The surface this nanobody covers on its target, an EVE domain-containing protein from Acidimicrobiia, is a patch of loops, strands and a little helix, where charged and hydrophobic side chains lie close together. All structures and binding effects described here are predicted by computation, and none is measured.

Target: MLGRVDDPRRWSIASTYGLLNAGGGSWYWKPLRSLKPGSRVFAHVGGAGYVGIGQVTGELIALRDAKVEINGQLQPLLDQPHPGGGTWEGAESDDPEETEMVVAVEWLAKRTLDQAFWEKGLFASQVTVCKLRDEHTITTVESAFGLDAATS

Starting nanobody: DVQLVESGGGLVQPGGSLRLSCAASGRTFSRHAMGWFRQAPGKAREFVVAISSRGSTYDAVSLEGRFTISRDNAKNTVYLQINSLRPEDTAVYYCASGIFLVLKHFRRESHFDYWGQGTLVTVSS

In silico complex, binder last:
Amino acid sequence: MLGRVDDPRRWSIASTYGLLNAGGGSWYWKPLRSLKPGSRVFAHVGGAGYVGIGQVTGELIALRDAKVEINGQLQPLLDQPHPGGGTWEGAESDDPEETEMVVAVEWLAKRTLDQAFWEKGLFASQVTVCKLRDEHTITTVESAFGLDAATS
Amino acid sequence: DVQLVESGGGLVQPGGSLRLSCAASGRTFSRHAMGWFRQAPGKAREFVVAISSRGSTYDAVSLEGRFTISRDNAKNTVYLQINSLRPEDTAVYYCASGIFLVLKHFRRESHFDYWGQGTLVTVSS
Repeated sequence: MLGRVDDPRRWSIASTYGLLNAGGGSWYWKPLRSLKPGSRVFAHVGGAGYVGIGQVTGELIALRDAKVEINGQLQPLLDQPHPGGGTWEGAESDDPEETEMVVAVEWLAKRTLDQAFWEKGLFASQVTVCKLRDEHTITTVESAFGLDAATS
Repeated sequence: DVQLVESGGGLVQPGGSLRLSCAASGRTFSRHAMGWFRQAPGKAREFVVAISSRGSTYDAVSLEGRFTISRDNAKNTVYLQINSLRPEDTAVYYCASGIFLVLKHFRRESHFDYWGQGTLVTVSS
């Protein structure tokens, strides 16, 4: 599965807390419903390239309900530092067009935005989630992140 | 808020079966994961099974698939089917609920937000 990260600030959250998030419109977050536990995801930031390979470990929930483990205890995500100095925009809203939604991901490999991997001929998508079927992209990105197809 | 009430406990013979129910109150039941835990006399409370809000089920491997969880969102009810009952299954069985970012976190009792009072299951000849 390919996961598109619309906003570099979303990658800071995603990589820090082990998730993918989308919001600010139901068109943006509804594709997250296709991510199922055990699915492999390739994270891509538009204009930069691939930033991570992970495995889905949860199901779609509202960000306002999300908890992360801190010192052995689950704590609300909204109580945690926002990476990159932003705020938890839309997190408190029940409105489907404002809310933020999340799916947990265990990142097997990840890079900072400035180390994003891209080369000519790789697949990219404009939607939040789609199936990644391009074998060249899968193999090339896995190799660049130190994950060979034999390990998947 | 969620309130949970278990029922269906009682005395059964080894090899028998029993179905426990957990009635939930609250309009958000369909968004919650539900779990069953049990506590035998003198032991710590242990994980039995859980079901995600989307219906995926997870059980303790040591229980050999004898415990099956199901949910009926229309009735706000979770069920625990216990088959091939053994004397070591004697315990108070507790229903629990929560919302989980990472699903495997529901294996630990400290991660659940709401708990029932429990129902006693006794297995003896």

Residues are numbered sequentially along each chain, not by an antibody scheme. Each variant is built on and compared with the incumbent, the best design so far, initially the starting nanobody.

## Variant 1

Problem: In CDR2, Ser52 hydrogen-bonds to target Glu59, which Ser56 only grazes. What follows from p.Ser52Met with p.Ser56Thr?

Solution: The variant ranks far lower, with no reliable binding pose. Methionine lacks serine's hydroxyl, a plausible cause, though neither change is tested alone.

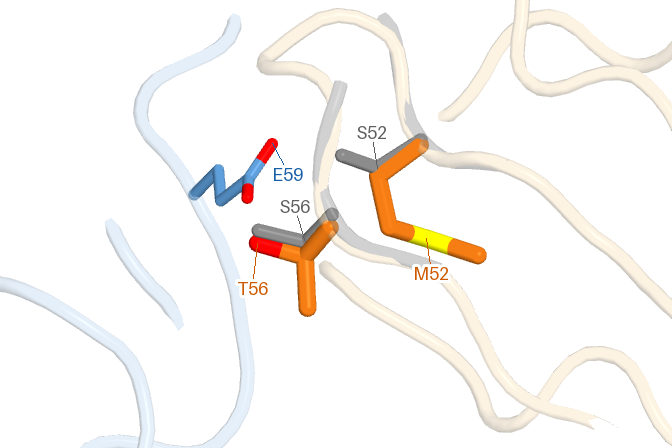
Changes p.Ser52Met and p.Ser56Thr are overlaid on the incumbent's pose by target Glu59, with old side chains gray, new ones orange and target residues blue. Each close-up shows one of several predicted models, with close polar atoms joined by dashes; a bond that most other predictions lack is treated as absent in the text.

## Variant 2

Problem: CDR2's Arg54 rests against target Glu59, and Tyr58 brushes target Pro37. How does p.Arg54Tyr with p.Tyr58Ser fare?

Solution: It ranks far lower and finds no convincing placement. Removing a positive charge beside a glutamate may contribute.

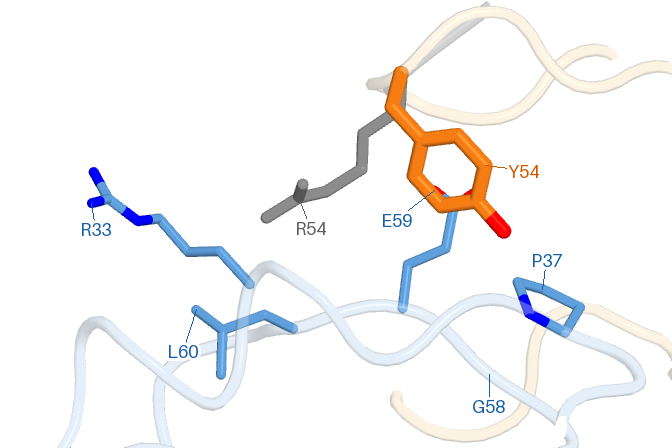
An overlay shows p.Arg54Tyr near target Pro37, Glu59 and Leu60.

## Variant 3

Problem: In CDR3, Leu101 packs against target Ile61, Ala66, Val102 and Ala104. Leu103 lies on target Gly58 and Glu59, with a backbone-to-backbone hydrogen bond to Thr57. What do p.Leu101Pro and p.Leu103Arg do?

Solution: The design ranks far lower, its pose uncertain. Proline may distort the loop, and arginine puts charge where a hydrocarbon sat. Either could be responsible.

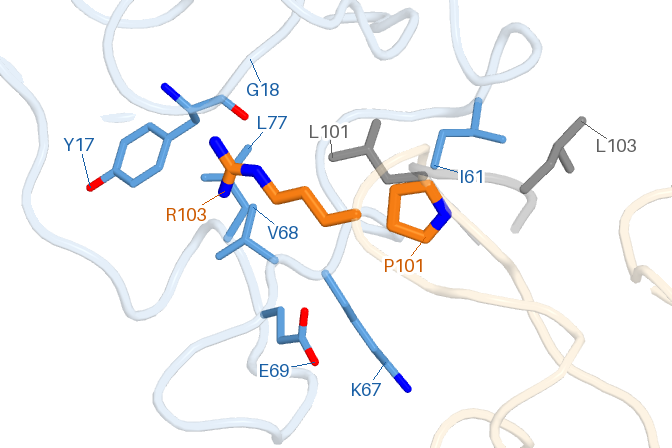
Changes p.Leu101Pro and p.Leu103Arg are overlaid near target Ile61, Lys67 and Glu69.

## Variant 4

Problem: What does p.Arg54Tyr do alone, at the contact with target Glu59?

Solution: It ranks far lower, without a dependable pose. This change therefore suffices for a drop like that of variant 2.

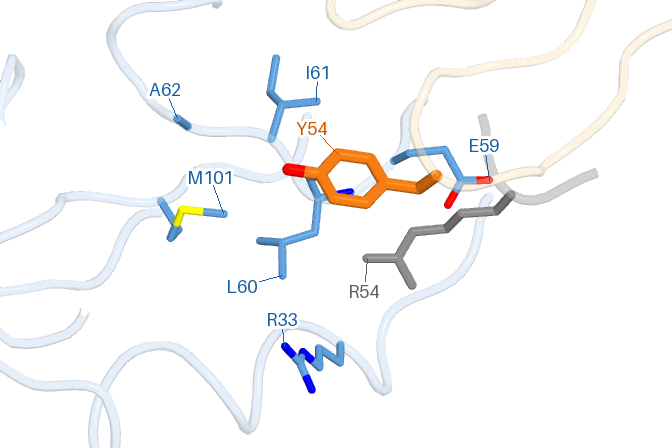
Change p.Arg54Tyr appears beside target Glu59, Leu60 and Ile61.

## Variant 5

Problem: How does p.Arg54Glu, reversing the charge beside target Glu59, compare?

Solution: Far lower is where it ranks, and no clear pose emerges. Repulsion between the glutamates may contribute in this background.

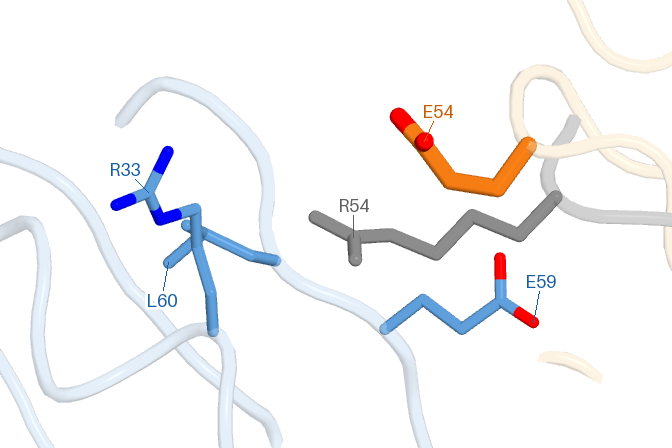
Change p.Arg54Glu appears beside target Arg33, Glu59 and Leu60.

## Variant 6

Problem: What happens when p.Arg54Trp replaces the arginine against target Glu59 with a broad ring?

Solution: The model cannot place the variant confidently, and it ranks far lower. Aromatic bulk seems a poor substitute for arginine here.

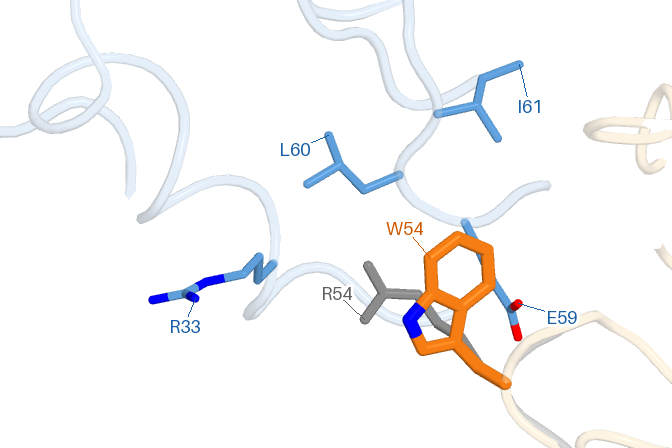
An overlay shows p.Arg54Trp near target Glu59, Leu60 and Ile61.

## Variant 7

Problem: What about p.Arg54Lys at the same contact with target Glu59?

Solution: It ranks about level with the incumbent, which stays. Lys54 still packs on Glu59, although the binder's Ile99 loses target Ile61. The starting design appears to prefer a long, positive side chain at 54.

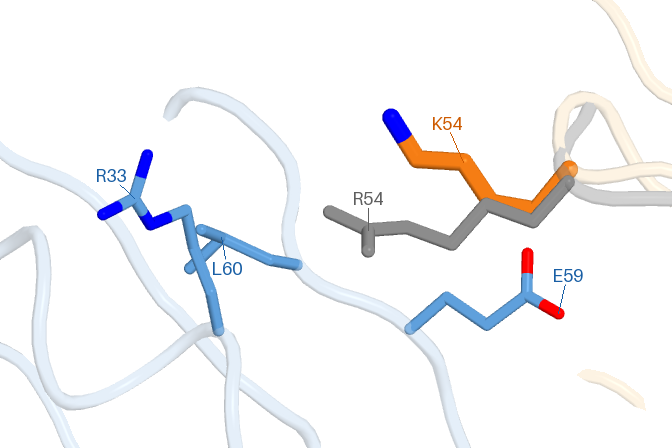
Change p.Arg54Lys appears beside target Arg33, Glu59 and Leu60.

## Variant 8

Problem: Leu103 sits along target Thr57, Gly58 and Glu59. What is the effect of p.Leu103Lys?

Solution: The variant ranks far lower and lacks a trustworthy pose. Despite the nearby glutamate, leucine's hydrophobic packing probably serves better than a positive charge.

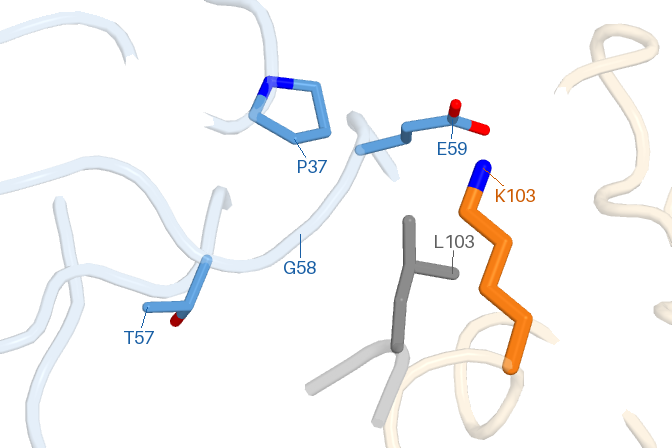
An overlay shows p.Leu103Lys near target Thr57, Gly58 and Glu59.

## Variant 9

Problem: Arg54 contacts target Glu59, and CDR3's His111 contacts target Leu74. Where does p.Arg54Trp with p.His111Met rank?

Solution: It ranks far lower, with no settled pose. Trp54 alone does the same, so little is learned about Met111.

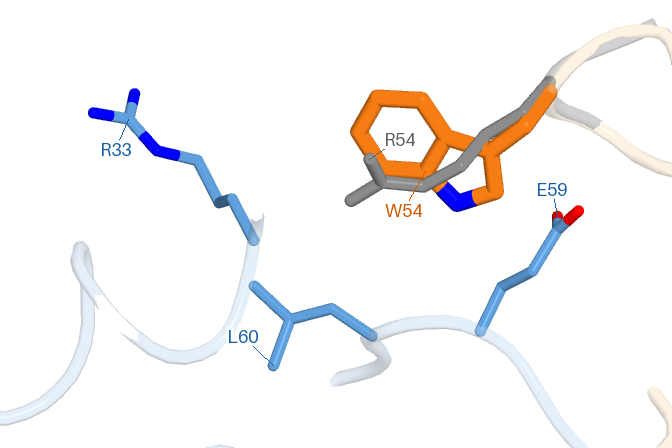
An overlay shows p.Arg54Trp near target Arg33, Glu59 and Leu60.

## Variant 10

Problem: Arg54 lies against target Glu59, while CDR3's Phe112 has no consistent target contact. What comes of p.Arg54Glu with p.Phe112Trp?

Solution: The pair ranks higher and becomes the incumbent. Glu54 packs on Glu59 despite their like charges, and Trp112 makes no lasting contact, so the contacts do not explain the gain. Only Trp112 separates this design from variant 5. It may support CDR3's shape, but it is never tested without Glu54 among these first changes.

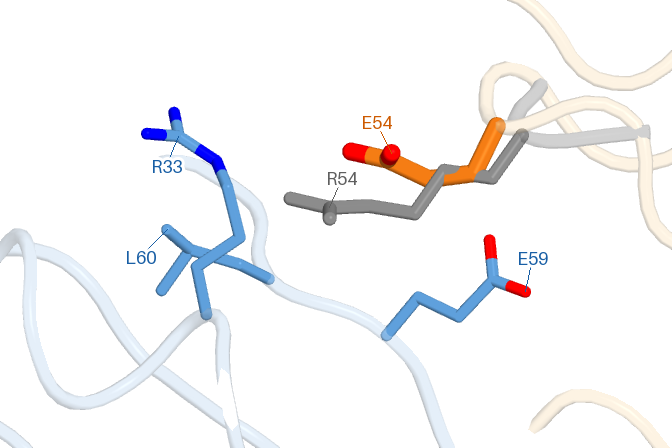
Change p.Arg54Glu is drawn with target Arg33, Glu59 and Leu60.

## Variant 11

Problem: Tyr58 skims target Pro37 and Glu59, and Leu101 meets target Ile61, Ala66, Val102 and Ala104. How does p.Tyr58Gly with p.Leu101Asn do?

Solution: No reliable pose is found, and it ranks far lower. A polar amide likely suits that hydrophobic patch poorly, though glycine could also loosen CDR2.

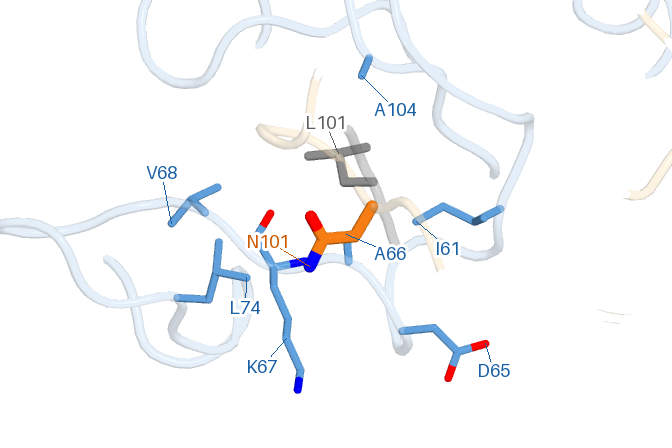
Change p.Leu101Asn appears among target Ile61, Ala66 and Ala104.

## Variant 12

Problem: His111 packs on target Leu74. What does p.His111Phe bring?

Solution: This variant ranks higher and takes over as incumbent. Phe111 spreads across target Glu69, Gly72, Gln73 and Leu74, while the binder's His105 loses its contact with Leu74. The larger, nonpolar ring probably covers this surface more fully.

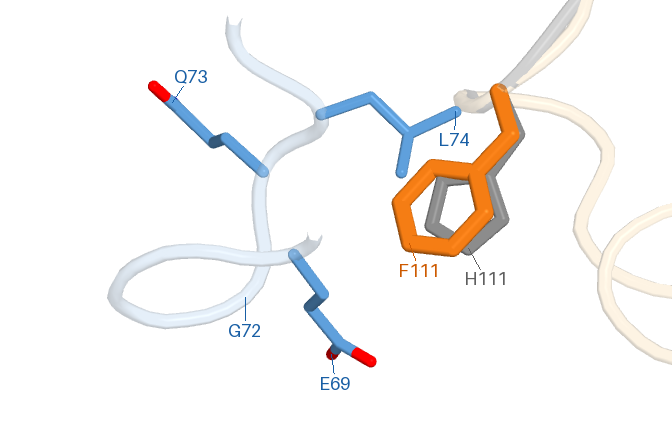
Change p.His111Phe appears beside target Glu69, Gly72, Gln73 and Leu74.

## Variant 13

Problem: In CDR3, the binder's Val102 lightly touches target Thr57 and Ala104, and Lys104 has no regular target partner. What results from p.Val102Asp with p.Lys104Arg?

Solution: It ranks far lower, with its placement in doubt. Aspartate is the more drastic change chemically, but this pair cannot assign the cause.

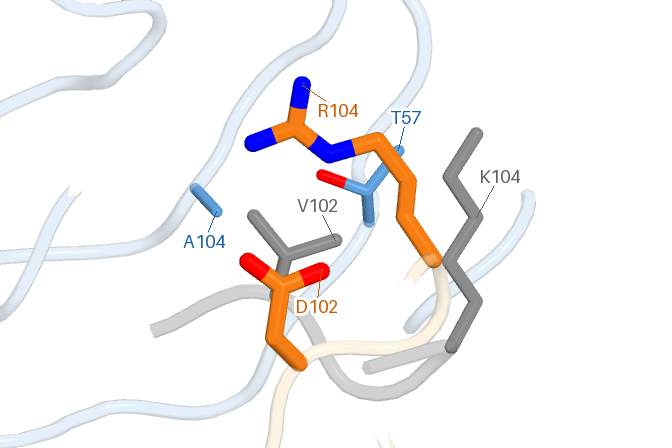
Changes p.Val102Asp and p.Lys104Arg are overlaid near target Thr57 and Ala104.

## Variant 14

Problem: What does p.Val102Asp do alone, at that light contact with target Thr57 and Ala104?

Solution: On its own it ranks far lower, again without a credible pose. So slight a contact explains little. A charge between the binder's two leucines may be costly to bury or may reshape the loop.

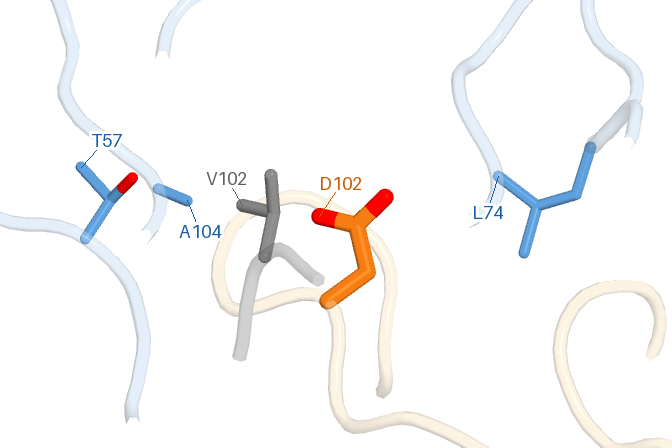
An overlay shows p.Val102Asp near target Thr57, Leu74 and Ala104.

## Variant 15

Problem: Leu101 now packs on target Ile61, Ala66 and Ala104, and CDR3's Arg108 forms a salt bridge with target Glu69. How does p.Leu101Gln with p.Arg108Lys compare?

Solution: The combination ranks far lower and yields no firm pose. Lysine keeps the charge, so polar glutamine on the hydrophobic patch is the likelier, though unproven, cause.

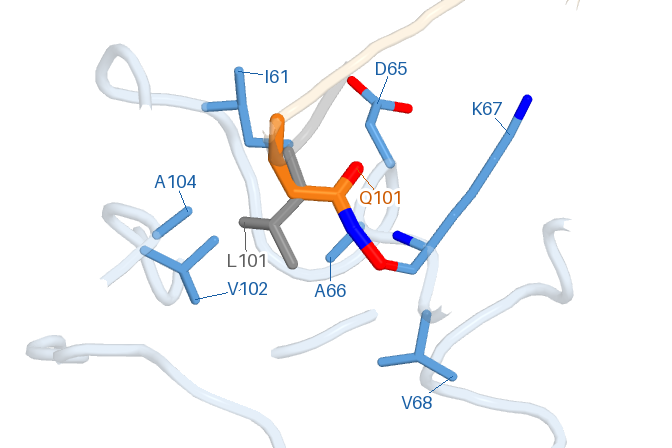
Change p.Leu101Gln appears among target Ile61, Ala66, Val102 and Ala104.

## Variant 16

Problem: Glu54 lies against target Glu59, and Phe111 spans target Glu69, Gly72, Gln73 and Leu74. What follows from p.Glu54Tyr with p.Phe111Leu?

Solution: The design ranks lower. Tyr54 packs on target Glu59 and Leu60 and hydrogen-bonds to the Leu60 backbone. Leu111 reaches only Leu74, and Leu101 loses target Ala66. The reduced CDR3 packing may outweigh the new bond, but the two changes are not separated.

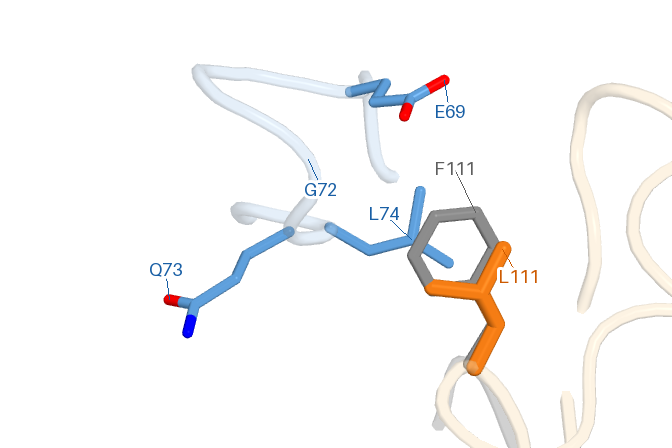
Change p.Phe111Leu appears beside target Glu69, Gly72, Gln73 and Leu74.

## Variant 17

Problem: Arg108 makes a salt bridge with target Glu69. What is the effect of p.Arg108Ser?

Solution: It ranks far lower. Short, neutral Ser108 holds no steady contact with the target, so the lost salt bridge is the probable reason.

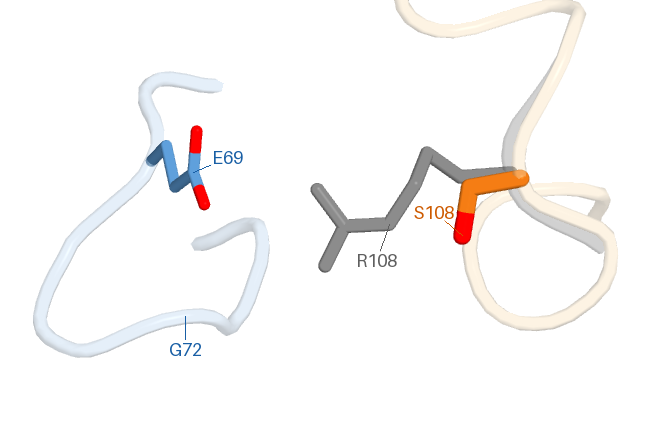
Change p.Arg108Ser appears near target Glu69 and Gly72.

## What the target wants

The best design overall is variant 12, carrying p.Arg54Glu, p.His111Phe and p.Phe112Trp. It ranks far higher than the start, and its predicted interface is moderately confident.

Final nanobody: DVQLVESGGGLVQPGGSLRLSCAASGRTFSRHAMGWFRQAPGKAREFVVAISSEGSTYDAVSLEGRFTISRDNAKNTVYLQINSLRPEDTAVYYCASGIFLVLKHFRRESFWDYWGQGTLVTVSS

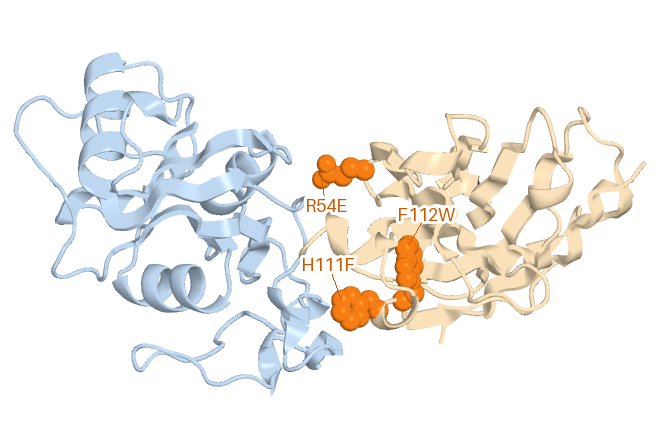
The whole final complex shows the target in pale blue, the binder in pale orange and the changed side chains as orange spheres.

The predictions favor a hydrophobic CDR3 flanked by charge pairs. Leu101 covers target Ile61, Ala66 and Ala104, although every replacement for it comes with a second change. Leu103 lies along target Thr57 to Glu59, and an aromatic Phe111 spans Glu69 and Gly72 to Leu74. Position 108 appears to need a long, positive side chain to reach target Glu69. Ile99, on target Ile61 and Asp65, and Asp113, paired with target Lys67, persist untested.

In CDR2, the hydroxyls of Ser52 and Ser56 hydrogen-bond to target Glu59 in the final model. Position 54 depends on context: arginine or lysine suits the starting design, whereas glutamate is favored only alongside Trp112.

The predictions argue against aspartate at binder position 102, lysine at 103, serine at 108 and, at least in the starting background, aromatics at 54. Less firmly, they also disfavor proline or polar side chains at 101.